How does a small protein hold on to a helical surface that is greasy in the middle and charged around the edges? Hydrophobic side chains need close-fitting partners, while polar groups need compensation for any water they give up. That is the problem posed by our target, subunit IIA of the cellobiose-specific PTS transporter.

The target sequence: MNPEEVQVAAFEIILNSGNGRTVIHEAFAAMREGNYEDAAQKLEEANDEILLAHQAQTRLLQEYAGGTEIKIEIIMVHAQDHLMTTMTLREVALEMLELYKKVG

Our starting design, a 79-residue minibinder: SRLLRRLASLFEKARRRAKNLTDEEQRMVDDARDALQRRIDDDDDDDDDDDDDDKKLIRIVTAIALYLVSKRGDAGYPF

Co-folded model of the target and the binder:
Amino acid sequence: MNPEEVQVAAFEIILNSGNGRTVIHEAFAAMREGNYEDAAQKLEEANDEILLAHQAQTRLLQEYAGGTEIKIEIIMVHAQDHLMTTMTLREVALEMLELYKKVG
Amino acid sequence: SRLLRRLASLFEKARRRAKNLTDEEQRMVDDARDALQRRIDDDDDDDDDDDDDDKKLIRIVTAIALYLVSKRGDAGYPF
């Protein structure tokens, strides 16, 4: 894989993870307002964005498994942090939604 | 090339979500979009583009795109 392909793949992961994170924050706002159905819908939308980022990561892993040399740059490390923390944040947000339903 | 078209799609997605751009930032974004489209349009008659100018364009457009992610307008994760 040439460096430009790695850079664009990393950006794809960052962009889609970031989009998912924004939607997760919108879900938290909806929870605070008592709009639990809207919050749930936003968490599904966030999952769709996370899937796009995960698919980009899966394509990289498939290239690697096929024997392609992939040189890791710091943008790719940053991209992994975006993906993993956003996935975790969505899991926490799902639990927070259930808590809000009980206390609201 | 496939890479240029992929980057253009991602750049547009980043542009749609960016907020609070200055006039200078908006000009930079518009220039990057136009440069990328011109290279895509020029690619219609050729097989592949190994040009060092394309490598530079991809790096510049990617940098601008990462900056656009930082301009999403929420307390989201910084670039």

Every structure here is a model, and every verdict comes from a predicted interface score, with no affinity measured.

On the target, Val8, Phe11 and Leu15 form a hydrophobic strip, bordered by Glu4, Glu12 and Glu49. The binder meets it with helix 1, helix 3 and a terminal loop. At each step, a script mutates the best design so far, which we call the baseline, and we compare the two.

## Step 1: A65R and L66D

We begin in helix 3 with A65R and L66D, and the pair is far inferior by the score. In the baseline, binder Ala65 and Leu66 both rest against the target's Phe11, and Leu66 also reaches its Ile75. The variant cannot be placed with confidence. Putting charges against a hydrophobic patch is probably costly, though we cannot divide the blame between the mutations. We keep the starting design.

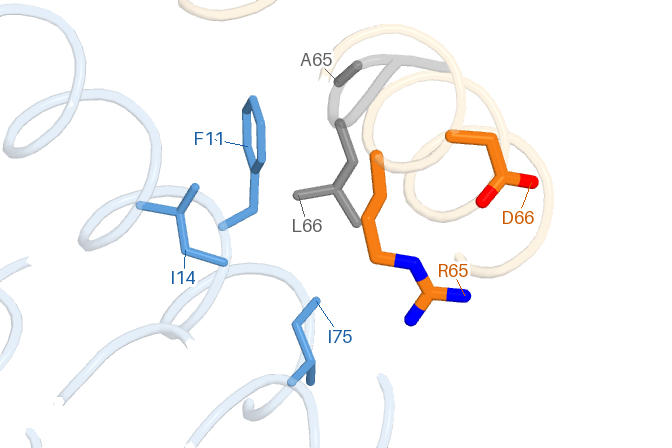
A65R and L66D, laid onto the earlier design's pose near target Phe11, Ile14 and Ile75, with old side chains gray, new ones orange and target residues blue. The close-ups each come from a single predicted structure, whose polar contacts are dashed; a bond that most other predictions lack is treated as absent in the text.

## Step 2: I58F

With I58F, also in helix 3, the design is predicted to bind worse. Ile58 lies against the target's Glu4, and the phenylalanine extends to Val8 as well. Binder Leu7 gains contact with Phe11, but binder Lys55 and Arg59 let go of Glu4, and Val69 leaves Phe11. The larger ring may be disturbing how the helix sits, so the baseline stands.

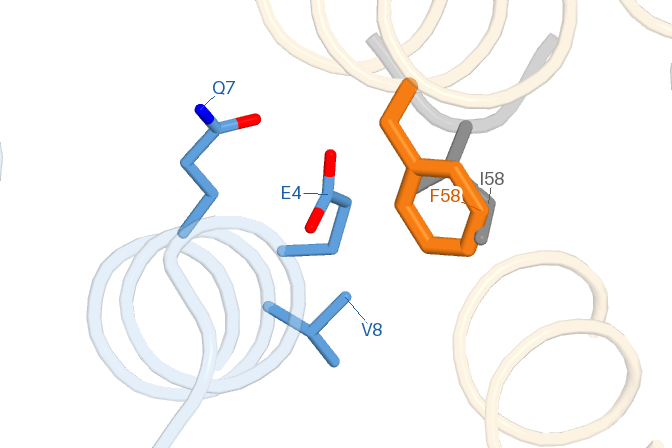
I58F beside target Glu4, Gln7 and Val8.

## Step 3: L10Y and K13F

Two aromatics in helix 1, L10Y and K13F, are predicted to destabilize the complex severely. Binder Leu10 normally nestles among the target's Phe11, Glu12 and Leu15. Lys13 leans on Leu15, hydrogen-bonds to Asn16 and forms a salt bridge with Glu49. Phenylalanine can make neither polar interaction, and either ring could crowd the site, but the variant has no reliable pose to inspect. We discard both.

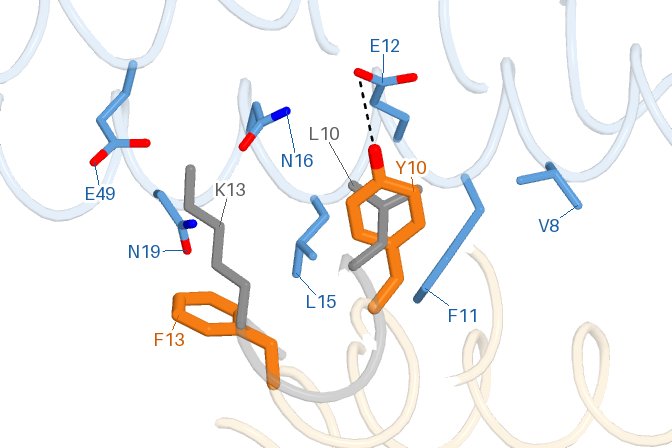
L10Y and K13F among target Val8, Phe11, Glu12, Leu15, Asn16, Asn19 and Glu49.

## Step 4: A65T

On its own, A65T is inferior by the score. Where alanine sets a methyl group against the target's Phe11, threonine brings a branch and a hydroxyl, and the binding pose becomes uncertain. We can infer that this spot has little tolerance for extra bulk or polarity. Alanine stays.

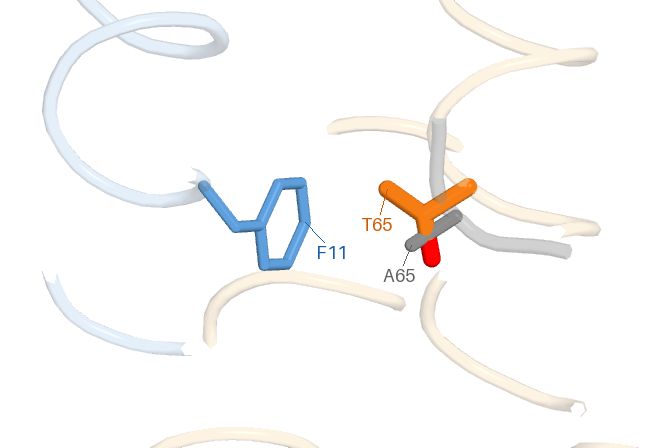
A65T next to target Phe11.

## Step 5: P78A

In the terminal loop, P78A leaves the score essentially unchanged. Pro78 only grazes the target's His82, and alanine makes no lasting contact. Binder Tyr77 also slips off the target's Arg21, apparently at little cost. With nothing gained, the mutation is dropped.

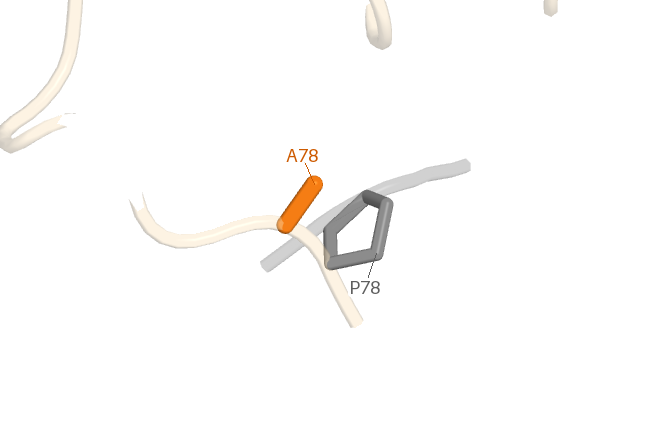
P78A, with no target residue near enough to be drawn.

## Step 6: L7I and A65W

The combination of L7I and A65W is predicted to bind worse. Leu7, in helix 1, just brushes the target's Val8, while Ala65 faces Phe11. Tryptophan might seem a natural partner for an aromatic ring, yet the model finds no convincing arrangement. Crowding at position 65 would agree with the threonine result, although L7I may contribute. Neither is kept.

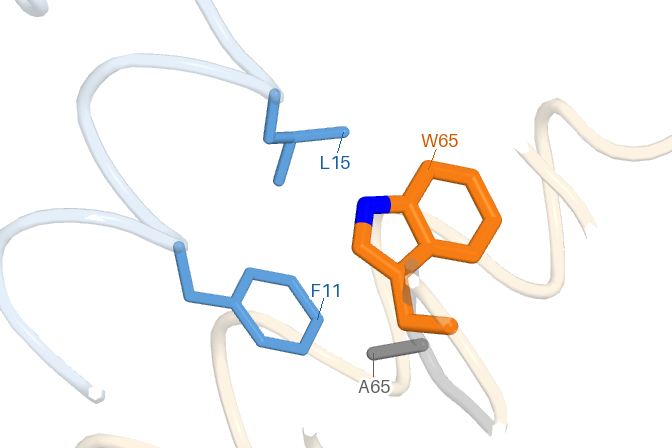
A65W near target Phe11 and Leu15.

## Step 7: K13I and F79N

Next come K13I and F79N, together inferior by the score. Isoleucine preserves Lys13's contact with the target's Leu15, but gives up the hydrogen bond to Asn16 and the salt bridge to Glu49. In the loop, Phe79 only skims the target's His78, and asparagine skims His78 and His82. Losing the lysine's amino group is the likelier cause, though this step does not isolate it. The baseline holds.

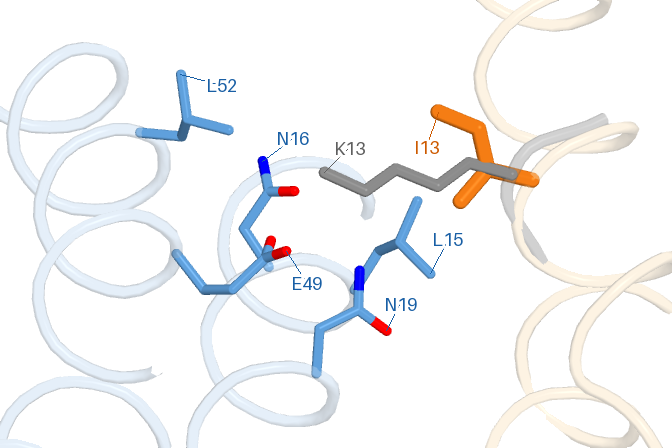
K13I with target Leu15, Asn16, Asn19, Glu49 and Leu52.

## Step 8: A14K and R59M

Pairing A14K with R59M is predicted to destabilize the complex greatly. Binder Ala14, in helix 1, sits at the fringe of the target's Phe11 and Leu15, an awkward place for a long, charged side chain. In helix 3, methionine cannot replace the salt bridge from binder Arg59 to target Glu4. With no trustworthy pose, either explanation remains open, and we set the pair aside.

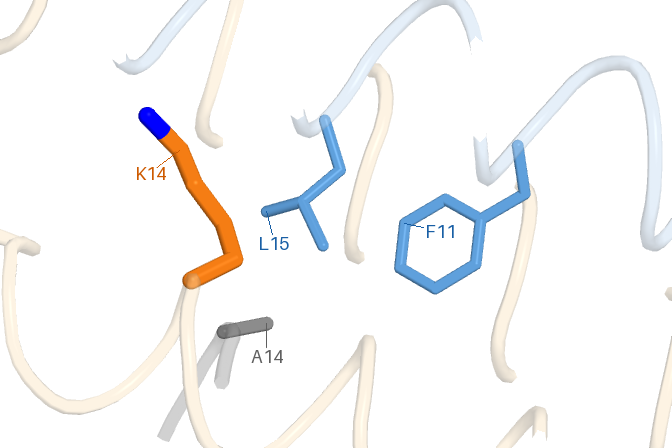
A14K beside target Phe11 and Leu15.

## Step 9: A65G

With A65G, the design is predicted to bind far better. Glycine has only a glancing contact with the target's Phe11, but binder Leu7 and Thr62 now settle against that ring. In exchange, binder Val69 leaves Phe11 and Arg72 loses its hold on Asn19.

Glycine usually costs a helix some stability, so why is it favored? Plausibly, removing the methyl group makes room for Phe11 to fit among the neighboring side chains. That would also explain why every larger residue we have tried here fares poorly. A65G enters the baseline.

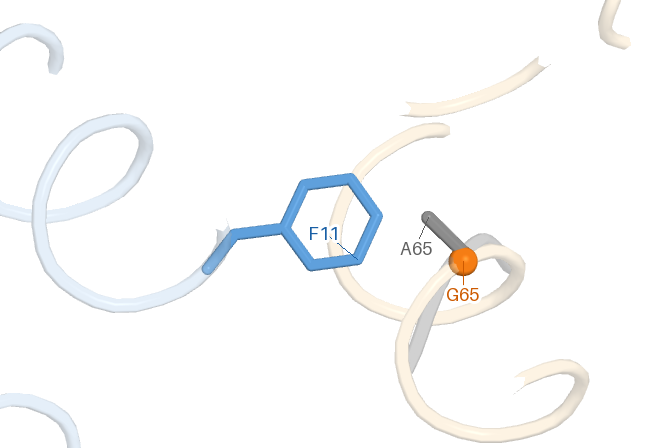
A65G facing target Phe11.

## Step 10: P78N

On this new baseline, P78N makes no appreciable difference to the score. Proline's faint contact with the target's His82 disappears, and asparagine finds no steady partner. As with alanine, this loop position seems to contribute little, and we retain proline.

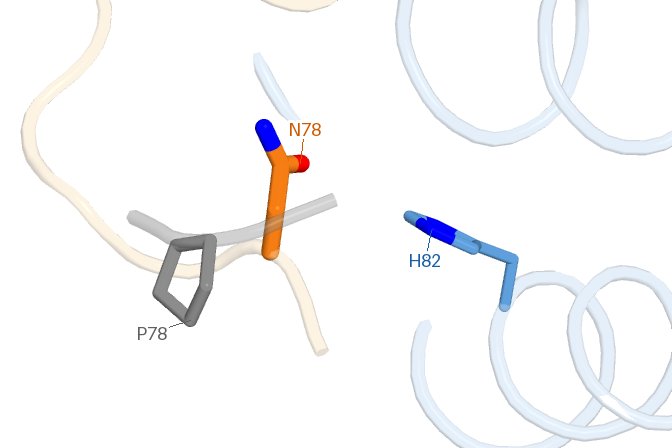
P78N near target His82.

## Step 11: T62Q

The helix 3 mutation T62Q is predicted to destabilize the complex. Glutamine hydrogen-bonds to the backbone of the target's Gln7 and lies against Gln7 and Val8, but abandons threonine's contact with Phe11. Binder Leu7 also loses Val8, and Leu66 loses Ile75. The new hydrogen bond apparently does not repay the lost packing, so Thr62 remains.

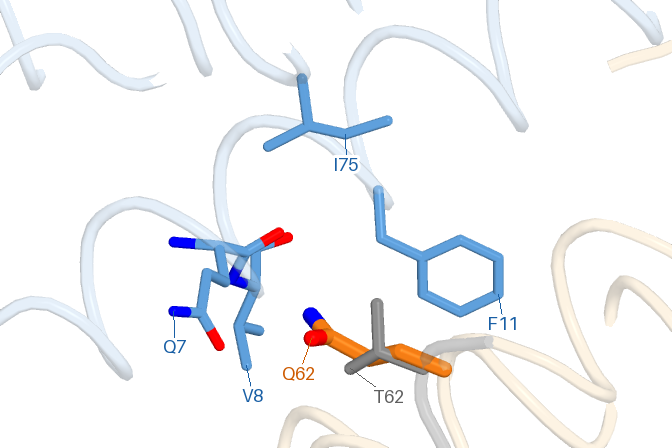
T62Q among target Gln7, Val8, Phe11 and Ile75.

## Step 12: R59A

After R59A, the score is about level with the baseline. The binder's salt bridge to target Glu4 is gone, and alanine merely brushes Gln7. A salt bridge at the rim may be worth little because water solvates both charges well. This also casts suspicion on A14K in step 8, though the baseline and the replacement at 59 differ. R59A is not adopted.

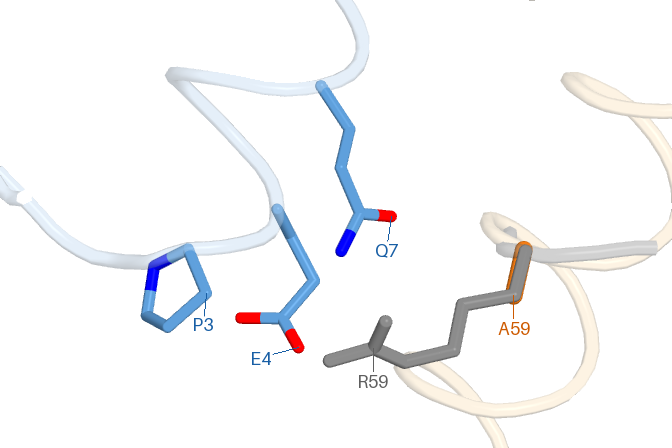
R59A near target Pro3, Glu4 and Gln7.

## Step 13: L10Y

Taken alone, L10Y is predicted to bind worse. Tyrosine keeps leucine's contacts with the target's Phe11, Glu12 and Leu15, adds Val8, and hydrogen-bonds to Glu12. Binder Arg6 is even relieved of its proximity to the like-charged target Arg59. These contacts do not explain the outcome; perhaps the rigid ring simply fits less comfortably. We stay with leucine.

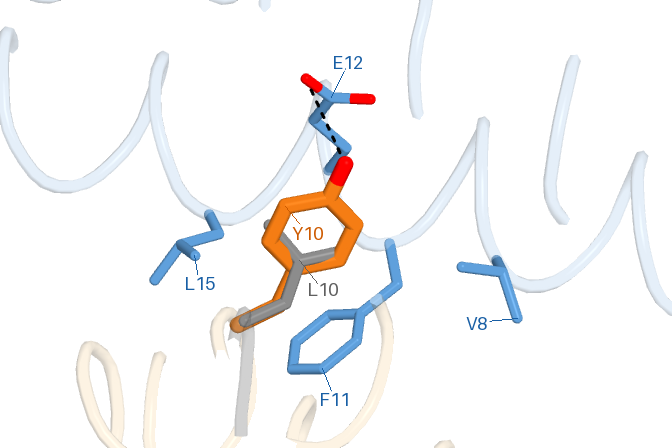
L10Y against target Val8, Phe11, Glu12 and Leu15.

## Step 14: L3W

Near the start of helix 1, L3W proves inferior by the score. Leu3 covers the target's Glu4, Glu5 and Val8. Tryptophan keeps the latter two, reaches Met1 and hydrogen-bonds to Glu5, but leaves Glu4, while binder Leu66 parts from Ile75. The bulky indole may suit this spot less well than a compact aliphatic chain, and it is not carried forward.

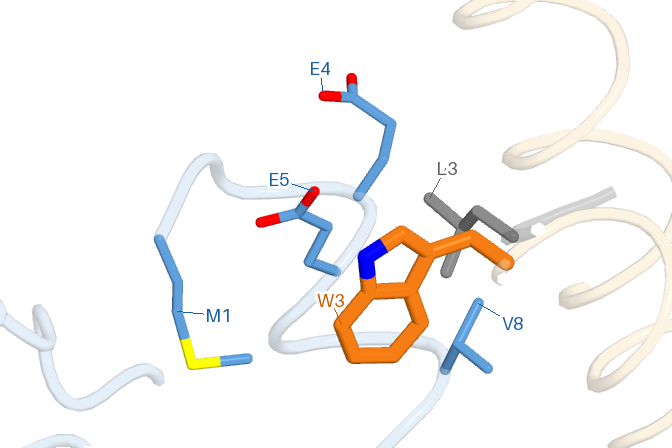
L3W with target Met1, Glu4, Glu5 and Val8.

## Step 15: I60E and T62I

Together, I60E and T62I in helix 3 are predicted to stabilize the complex. Position 60 makes no consistent target contact before or after. Isoleucine at 62 keeps threonine's contact with Phe11 and extends to the target's Gln7 and Val8, although binder Leu66 loses Ile75.

Isoleucine is branched like threonine but wholly nonpolar, which should suit this strip. That makes T62I the more obvious explanation, but an indirect contribution from I60E cannot be excluded. Both join the baseline.

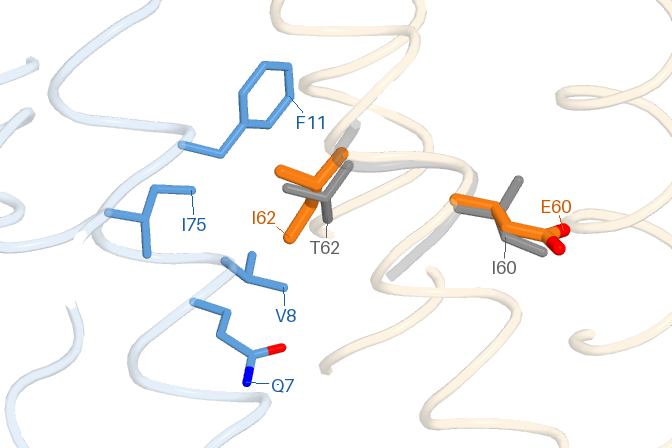
T62I and I60E, with target Gln7, Val8, Phe11 and Ile75.

## Step 16: K13L and I62Q

The variant carrying K13L and I62Q is predicted to bind much worse. Leucine at 13 still touches the target's Leu15 but cannot bond to Asn16 or Glu49. Glutamine at 62 again trades Phe11 for a hydrogen bond to the Gln7 backbone. Both losses echo earlier steps, though their shares here are unknown. We keep Lys13 and Ile62.

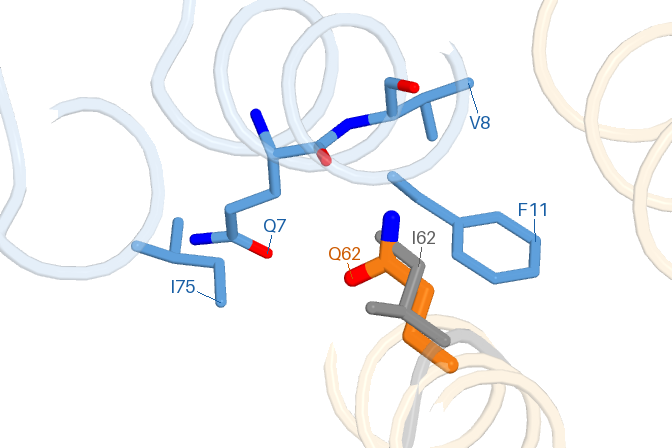
I62Q beside target Gln7, Val8, Phe11 and Ile75.

## Step 17: R17Q and P78N

R17Q with P78N scores much the same as the baseline. In helix 1, Arg17's salt bridge to the target's Glu49 gives way to a glutamine hydrogen bond with Asn19. Asn78 lightly touches the target's Gly18, Arg21 and His82, while binder Phe79 comes off His82. These peripheral exchanges may be small or may cancel out, and the baseline is unchanged.

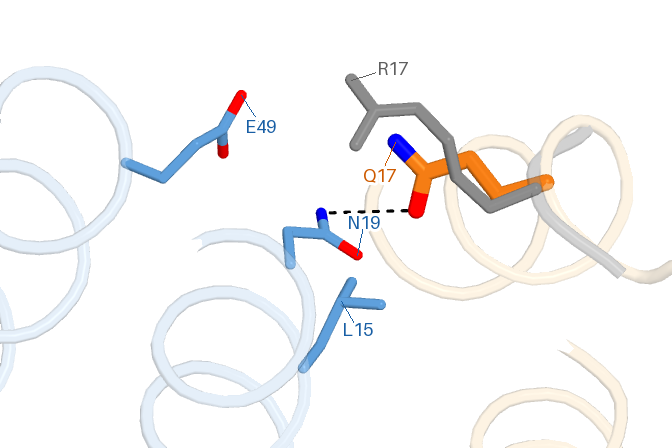
R17Q near target Leu15, Asn19 and Glu49.

## Step 18: L3M and I58G

For L3M with I58G, the result is far inferior by the score. Methionine preserves Leu3's contacts with the target's Glu4, Glu5 and Val8. Glycine loses Ile58's contact with Glu4, and binder Phe79 leaves His82. Glycine here may loosen helix 3 with no compensating improvement in fit, although L3M is not tested separately. Both are discarded.

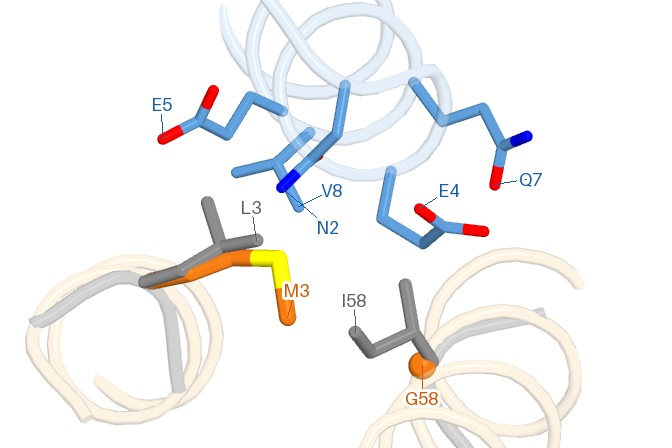
L3M and I58G with target Asn2, Glu4, Glu5, Gln7 and Val8.

## What the predictions favor

The best design is the one from step 15, carrying I60E, T62I and A65G. Its interface is confidently modeled, and it is predicted to bind far better than the starting design.

Its sequence: SRLLRRLASLFEKARRRAKNLTDEEQRMVDDARDALQRRIDDDDDDDDDDDDDDKKLIREVIAIGLYLVSKRGDAGYPF

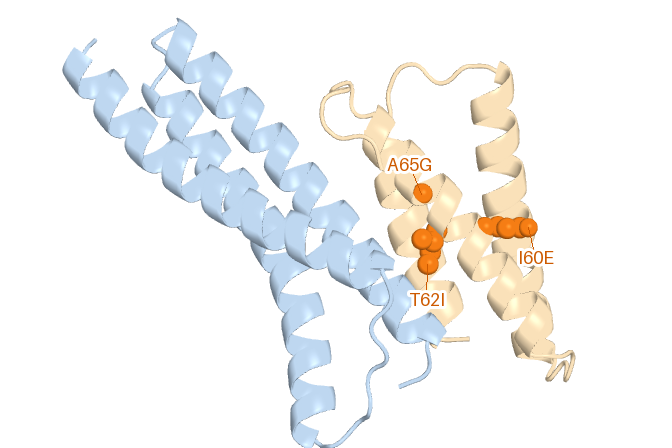
The final complex, with the target pale blue, the binder pale orange and side chains that differ from the start as orange spheres.

Above all, the predictions favor a close aliphatic fit around the target's Phe11. Binder Leu7, Leu10, Ile62 and Leu66 surround the ring, and glycine at 65 appears to give it room. Leu3 and Ile58 cover the end of the site near the target's Glu4, and Val69 meets Leu15.

At the polar border, they favor keeping binder Lys13, whose carbon chain lies on the target's Leu15 while its charged tip reaches Asn16 and Glu49, though it is only ever replaced alongside another mutation. Binder positions 17, 59 and 78 look more forgiving.

They disfavor larger residues at 65, glutamine at 62, the aromatic replacements tried at 3, 10 and 58, and probably charges beside Phe11. For this target, a snug hydrophobic fit is predicted to matter more than added bulk or an extra hydrogen bond.